# Editing a nanobody against a Sigma-70-like protein

A helical surface that mixes leucines with arginines poses a chemical problem. Leucine favors burial against other nonpolar groups, whereas arginine has a charged tip that needs water or a polar partner, carried on a stalk that can itself be packed against. The site studied here, on a Sigma-70-like protein from Streptosporangiales, presented both to a 116-residue nanobody.

Target sequence: MIETATVTRPSFAELFAAHYHALVRLAGLLGADDPEDIAQEAFSRLHTRRLRDDGAALAHLRSTVCNLTRNRLQPDP

Starting nanobody: EVQLQASGGGLVQAGGSLRLSCAASRSISSFLVMGWYRQAPGKQRELVASILSDGDTLYPDSVKGRFAISRDNAENTVYLQMNSLKPEDTAVYYCNTMDLSLEEFWGQGTQVTVSS

Folding the sequences together gives this model.
Amino acid sequence: MIETATVTRPSFAELFAAHYHALVRLAGLLGADDPEDIAQEAFSRLHTRRLRDDGAALAHLRSTVCNLTRNRLQPDP
Amino acid sequence: EVQLQASGGGLVQAGGSLRLSCAASRSISSFLVMGWYRQAPGKQRELVASILSDGDTLYPDSVKGRFAISRDNAENTVYLQMNSLKPEDTAVYYCNTMDLSLEEFWGQGTQVTVSS
């Protein structure tokens, strides 16, 4: 198997397998009451976006978890 | 690979203070979040403090107002200042970090024992 230079686009299932538990831990480190719910919601929002590679997907997942956790801790009136 | 070295544990009387240190083998300015966990025998590991790259800190109610997490980027070290210690704070304390790829790194534990 020979590669010259590639950017490999992972499937949704591969992204979930690679990142879900780490996003759960991130949400916990940020103080979420239900870190699994936060991580699941982040993946739901990723599914509706058109991202081309793992780095972009990870950055969006990370940002989404951070934003969701802060919103749930300080919901708008 | 990142190596984390936790130290500073020991035996202290209730009401006392300890400062834990977590030295990293590479620059801590590259991490997304750093945290301290503790685990008492027969219990699950629980978060006791975290500090984000922007300096925000988080504590559960059980330690809020008594524990303070801080970092020194020049020394590549994260600290946990523990004041007003109680016997229920007795545990092995672990530091960890998570980088931008969400890879976690864990230090070896340091024992904290608080006697009544």
């Amino acid at each position: 198997m020979i590669e010259t230079a590639t950017v490999t686009r992972p499937s949704f299932a591969e992204l979930f397998a690679a990142h879900y538990h780490a996003l759960v831990r991130l949400a916990g480190l940020l103080g979420a009451d239900d870190p699994e719910d936060i991580a699941q919601e982040a993946f739901s929002r990723l599914h509706t976006r058109r991202l081309r590679d793992d780095g972009a997907a990870l950055a969006h997942l990370r940002s989404t978890v951070c934003n969701l956790t802060r919103n749930r801790l300080q919901p708008d009136p | 690979e990142v190596q984390l070295q936790a130290s500073g544990g020991g035996l202290v009387q209730a009401g006392g203070s300890l400062r834990l240190s977590c030295a990293a083998s590479r620059s801590i300015s590259s991490f997304l979040v750093m945290g301290w966990y503790r685990q008492a025998p027969g219990k699950q590991r629980e978060l006791v403090a975290s500090i984000l790259s922007d300096g925000d800190t988080l504590y559960p109610d059980s330690v809020k107002g008594r524990f303070a997490i801080s970092r020194d980027n020049a020394e590549n070290t994260v600290y946990l200042q523990m004041n007003s210690l109680k016997p229920e704070d007795t545990a092995v304390y672990y530091c960890n970090t998570m980088d931008l790829s969400l890879e976690e790194f864990w230090g070896q534990g340091t024992q904290v024992t608080v006697s009544s």

Every structure here was computed, and every verdict on binding was drawn from those models, with nothing measured. Residues are numbered sequentially along each chain, without an antibody numbering scheme.

In the starting model, the nanobody's CDR3 lay against target Ala22, Leu23, Arg25, Leu26, Leu58 and Arg62. CDR1, CDR2 and the framework gathered around target Leu26, Leu29 and Leu30, and salt bridges reached target Arg25 and Arg70. Each step made one edit to the baseline, meaning the best design up to that point.

## Step 1: p.Met98Trp

With p.Met98Trp in CDR3, the nanobody was predicted to bind much more tightly. Methionine had packed against target Ala22, Arg25 and Leu26; tryptophan covered Arg25, Leu26 and Leu29. Its broad ring probably suited this patch of leucines and arginine stalk. Nearby, binder Leu32 traded target Leu26 for Cys66 and binder Trp106 reached target Leu29, while binder Val33 and Leu52 lost contacts. The edit entered the baseline.

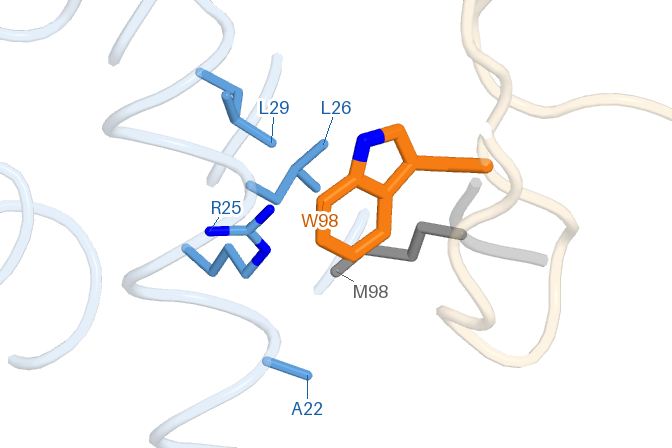
Close-up of p.Met98Trp with target Ala22, Arg25, Leu26 and Leu29, showing the old side chain in gray, the new in orange and target residues in blue. In every panel, a dashed line is a polar contact in that particular model; only those that persist from model to model count as bonds in the text.

## Step 2: p.Leu100Glu

The predicted effect of p.Leu100Glu, also in CDR3, was strongly negative. Leucine had rested against target Arg62 and hydrogen-bonded to it through the backbone. Glutamate might have paired with that arginine, but the variant could not be placed reliably on the target, leaving the cause uncertain.

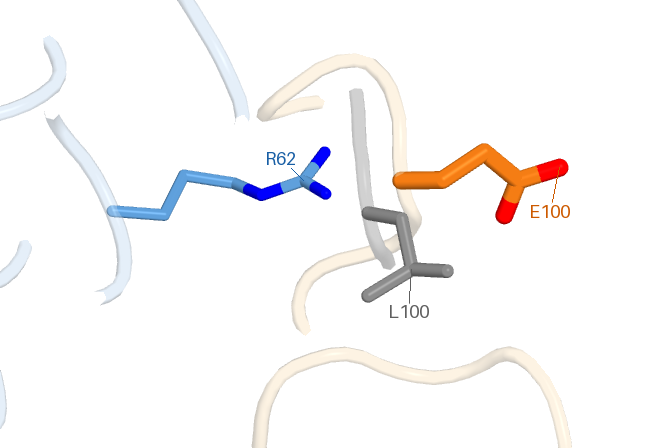
Close-up of p.Leu100Glu with target Arg62.

## Step 3: p.Asp99Thr

The CDR3 edit p.Asp99Thr came out ahead in the prediction and was kept. Neither residue touched the target consistently, so contacts did not explain the gain. Removing a charge or changing the loop's preferred shape may have helped.

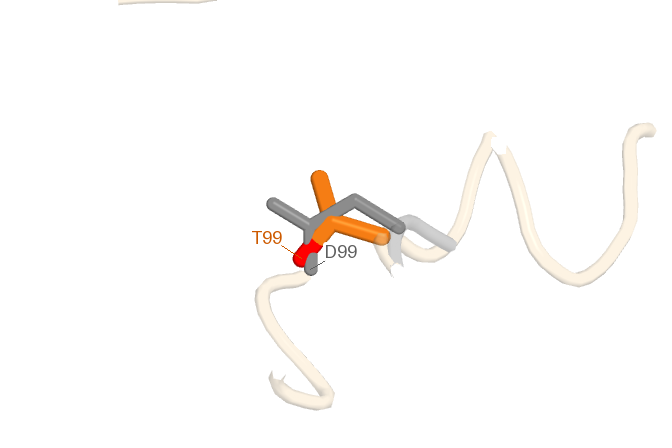
Close-up of p.Asp99Thr, with no target residue near enough to draw.

## Step 4: p.Ser50Gly

Predicted binding was essentially unchanged by p.Ser50Gly in CDR2. In this baseline serine only grazed target Leu30. Glycine made no lasting contact, and binder Leu58 settled against that leucine instead. The hydroxyl seemed dispensable, but with nothing gained, serine stayed.

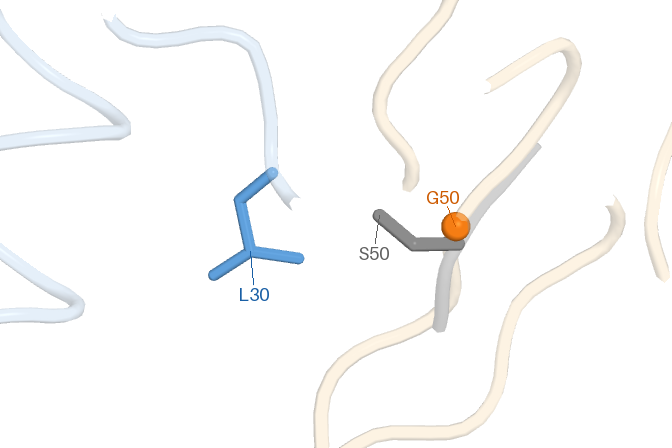
Close-up of p.Ser50Gly with target Leu30.

## Step 5: p.Leu100Ala

The p.Leu100Ala variant fell far behind in the prediction. Alanine merely brushed target Leu58 and Arg62, and both the packing and the backbone hydrogen bond to Arg62 were gone. A methyl group was probably too small to seat the loop there. A new contact between binder Leu58 and target Gln74 did not compensate.

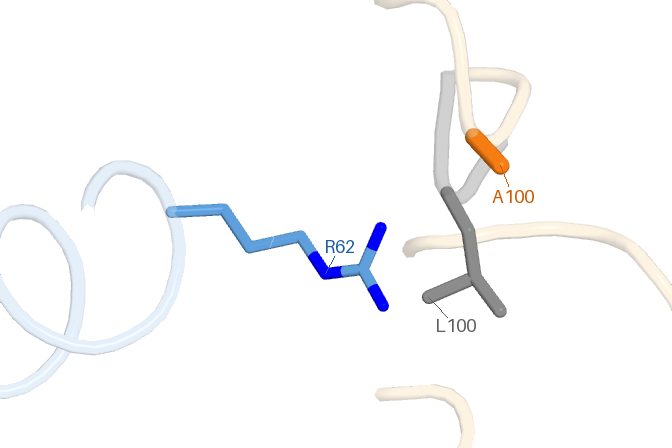
Close-up of p.Leu100Ala with target Arg62.

## Step 6: p.Glu104Gln

After p.Glu104Gln in CDR3, the nanobody was predicted to bind much more weakly. Glutamate had packed against target Arg25 and formed a salt bridge with it. Glutamine has nearly the same shape but no charge, which suggested that the ion pair mattered, although the variant gave no trustworthy pose to confirm this.

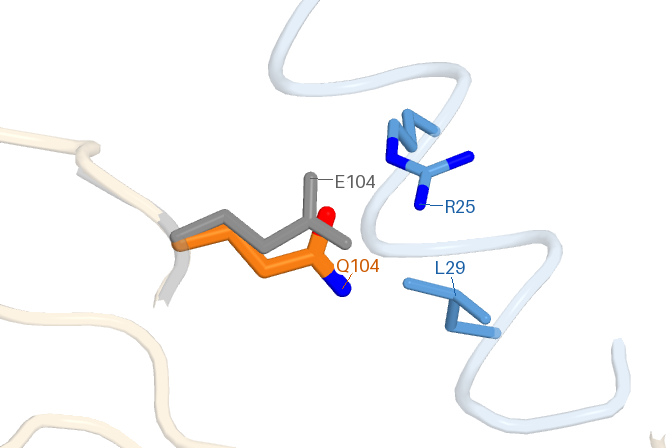
Close-up of p.Glu104Gln, laid onto the earlier design's pose, with target Arg25 and Leu29.

## Step 7: p.Ser101Arg

The CDR3 edit p.Ser101Arg came out level with the baseline in the prediction and was not kept. Serine and arginine alike made only glancing contact with target Leu58. The position probably had enough room and water around it to accept a long, charged side chain.

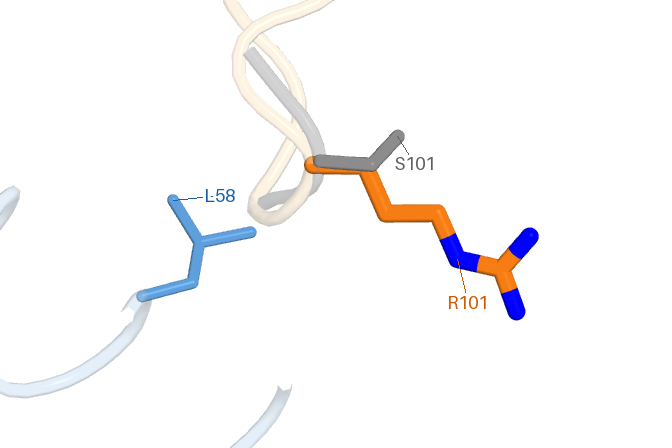
Close-up of p.Ser101Arg with target Leu58.

## Step 8: p.Asp56Thr

For p.Asp56Thr in CDR2, the predicted effect was neutral. Threonine still lay against target Arg70 but lost aspartate's salt bridge. Meanwhile, target Gln74 gained a hydrogen bond from the backbone of binder Thr57 and packing from binder Leu58. Either these offset the loss or the bridge contributed little. Aspartate was retained.

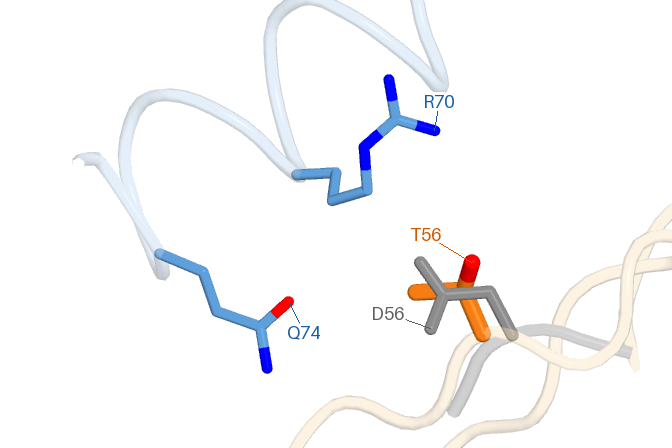
Close-up of p.Asp56Thr with target Arg70 and Gln74.

## Step 9: p.Leu100Trp

The prediction put p.Leu100Trp far behind. Where leucine had fitted against target Arg62, the tryptophan variant had no dependable binding pose. Together with the alanine result, this suggested a need for a particular size and shape, beyond simple hydrophobicity.

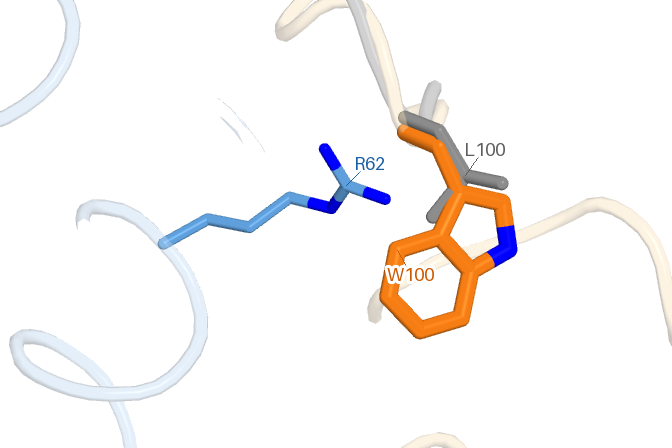
Close-up of p.Leu100Trp with target Arg62.

## Step 10: p.Leu32Gln

In CDR1, p.Leu32Gln had a large negative predicted effect. Leucine had spanned target Arg62 and Cys66. Glutamine stayed against Arg62 and hydrogen-bonded to it, but let go of Cys66. New contacts from binder Thr57 to target Gln74 and binder Leu102 to target Arg62 were no remedy. Nonpolar coverage was apparently worth more here than a hydrogen bond.

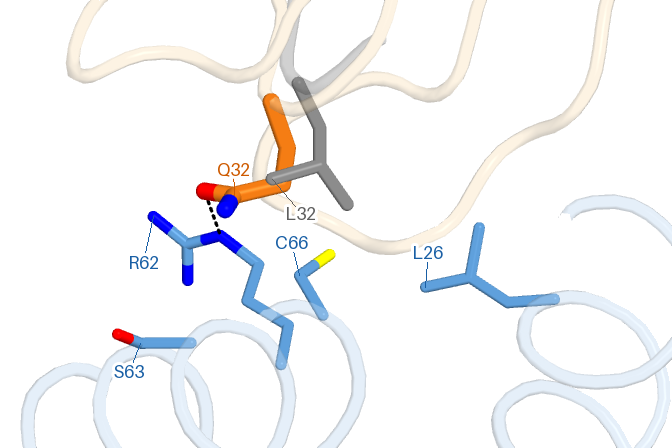
Close-up of p.Leu32Gln with target Leu26, Arg62, Ser63 and Cys66.

## Step 11: p.Val33Phe

The nanobody carrying p.Val33Phe in CDR1 was predicted to bind far more weakly. Valine had only skimmed target Leu26 and Leu30, whereas phenylalanine packed against both, and binder Leu32 regained target Leu26. These added contacts did not explain the loss; the ring may have disturbed the nanobody's own packing.

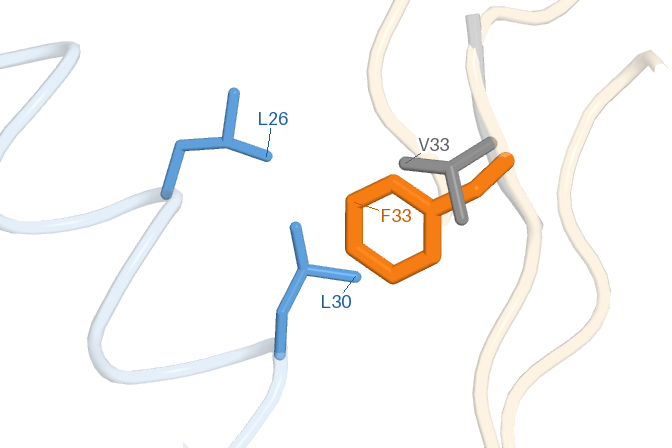
Close-up of p.Val33Phe with target Leu26 and Leu30.

## Step 12: p.Leu102Met

With p.Leu102Met in CDR3, the design dropped far behind in the prediction. Leucine had nestled among target Ala22, Leu23 and Leu58, while the methionine variant could not be positioned with confidence. A branched side chain plausibly filled this nonpolar patch better than a flexible, linear one.

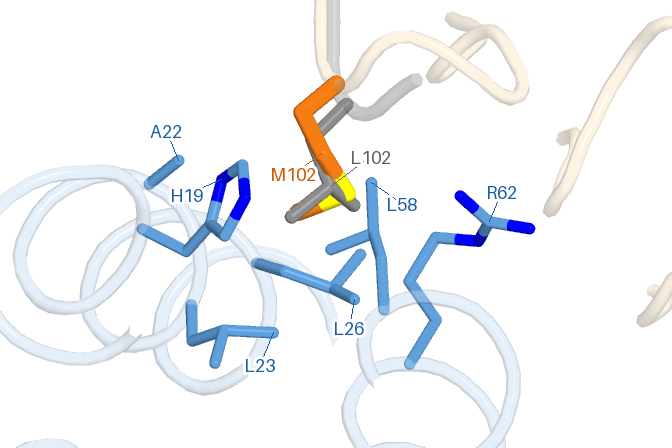
Close-up of p.Leu102Met with target His19, Ala22, Leu23, Leu26, Leu58 and Arg62.

## Step 13: p.Leu100Glu

Made on the baseline that now contained Thr99, p.Leu100Glu had a negative predicted effect, though milder than in step 2. This time glutamate preserved the packing and backbone hydrogen bond to target Arg62 and added a salt bridge. The bridge may not have repaid the cost of stripping water from the carboxylate, or the loss of leucine's shape.

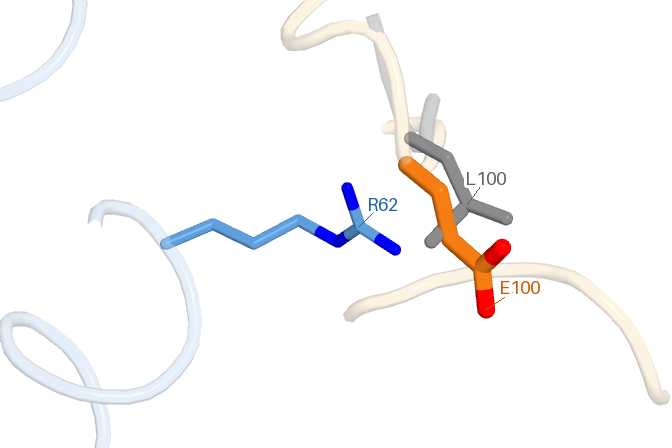
Close-up of p.Leu100Glu with target Arg62.

## Step 14: p.Val33Ile

The edit p.Val33Ile was predicted to make binding much weaker. Valine's light touch on target Leu26 and Leu30 gave way to a model with no reliable pose. That one extra carbon could do this suggested tight constraints on shape, though the contacts offered no explanation.

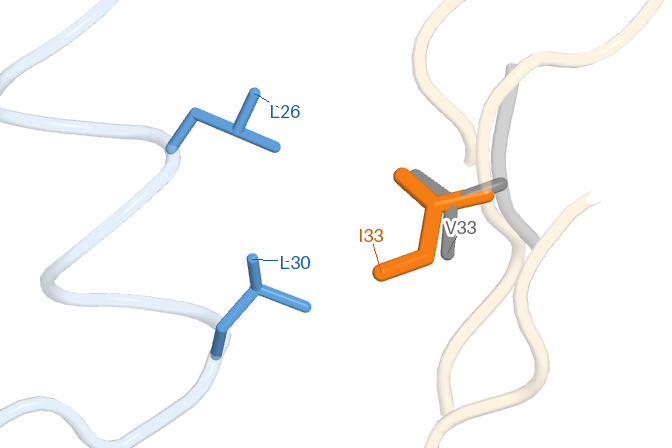
Close-up of p.Val33Ile with target Leu26 and Leu30.

## Step 15: p.Leu52Phe

With p.Leu52Phe in CDR2, the nanobody was predicted to bind more tightly. In the baseline, leucine had packed only against target Cys66; phenylalanine reached Leu30, Cys66 and Arg70. The larger, flat ring probably bridged the nonpolar surface and the arginine side chain more completely. This edit was carried forward.

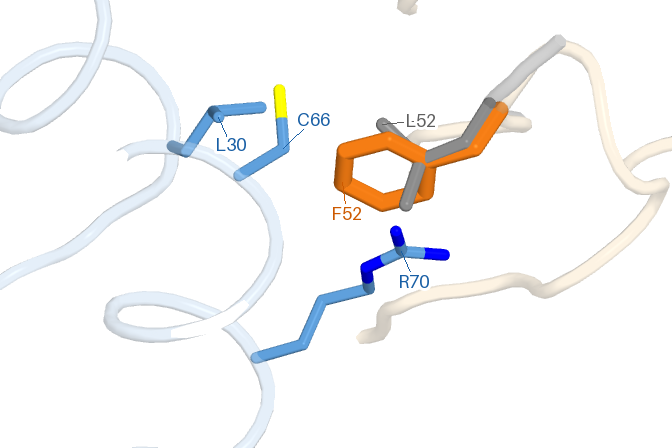
Close-up of p.Leu52Phe with target Leu30, Cys66 and Arg70.

## Step 16: p.Leu32Asp

The p.Leu32Asp variant came out far behind in the prediction. Aspartate packed against target Arg62 and formed a salt bridge, and binder Leu102 picked up target His19 and Arg62. As with glutamine, however, leucine's contact with target Cys66 vanished, again suggesting that a polar bond could not replace nonpolar packing here.

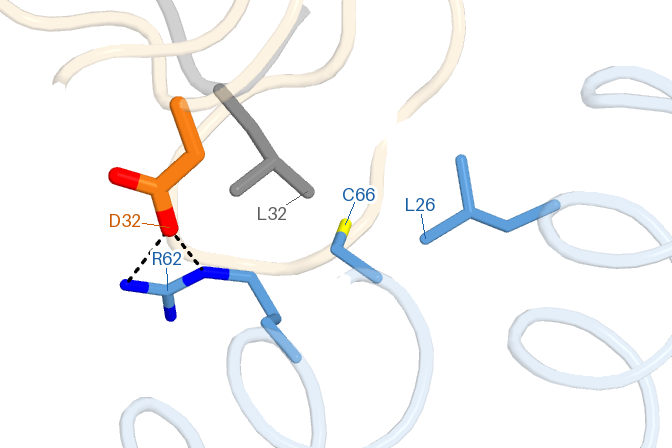
Close-up of p.Leu32Asp with target Leu26, Arg62 and Cys66.

## Step 17: p.Val33Pro

The predicted effect of p.Val33Pro was sharply negative. Proline pressed more closely than valine against target Leu26 and Leu30, and binder Leu102 gained target Arg62. However, binder Leu32 lost target Cys66 and binder Leu58 lost target Arg70. Taken together, the three substitutions suggested that valine helped to position its neighbors.

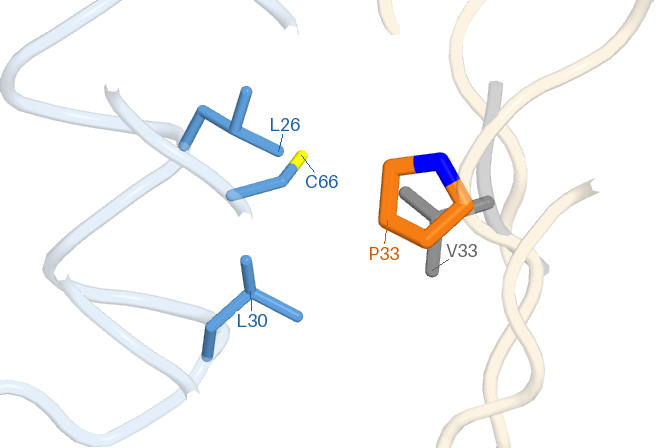
Close-up of p.Val33Pro with target Leu26, Leu30 and Cys66.

## Step 18: p.Trp98Met

The reversion p.Trp98Met was predicted to bind more weakly. Methionine kept only target Leu26, giving up Arg25 and Leu29. Binder Leu32 moved onto target Leu26 and binder Glu104 onto target Leu29, without making up the difference. The ring's wider coverage apparently still mattered alongside Thr99 and Phe52, so tryptophan stayed.

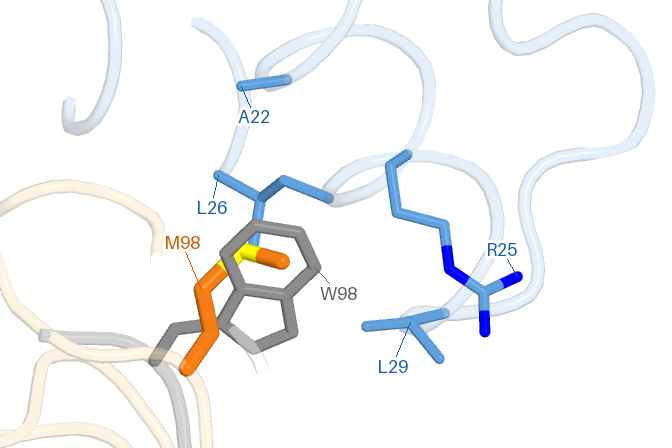
Close-up of p.Trp98Met with target Ala22, Arg25, Leu26 and Leu29.

## The resulting design

The best design combined p.Met98Trp, p.Asp99Thr and p.Leu52Phe. It came out far ahead of the start in the prediction, with a confidently modelled interface.

Final nanobody: EVQLQASGGGLVQAGGSLRLSCAASRSISSFLVMGWYRQAPGKQRELVASIFSDGDTLYPDSVKGRFAISRDNAENTVYLQMNSLKPEDTAVYYCNTWTLSLEEFWGQGTQVTVSS

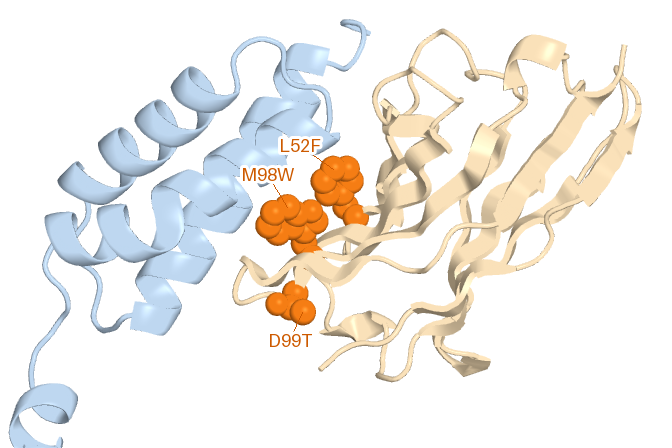
The whole final complex, with the target in pale blue, the binder in pale orange and side chains that differ from the start as orange spheres.

## What this target wants from a binder

The predictions favored aromatic rings at two binder positions where target leucines adjoined an arginine: Trp98 over Arg25, Leu26 and Leu29, and Phe52 over Leu30, Cys66 and Arg70. They favored leucine at three others: position 32 against target Arg62 and Cys66, position 100 against Arg62, and position 102 against Ala22, Leu23 and Leu58. Framework Tyr37, Leu47 and Trp106 completed the cover of target Leu29 and Leu30 but were not varied.

The preferred charge depended on location. Binder Glu104 appeared to need its negative charge opposite target Arg25. Binder Asp54 and Asp56 both paired with target Arg70 in the final model, yet Asp56 had proved replaceable by threonine. Binder positions 50 and 101 tolerated the edits tried, while Val33 and Thr99 were favored despite little or no direct contact.

The predictions argued against trading the leucines beside target Arg62 for polar or acidic residues, resizing binder Leu100, making Leu102 a methionine, or replacing Val33. Above all, they favored nonpolar side chains of well-matched shape, and an extra contact or salt bridge was no guarantee of tighter predicted binding.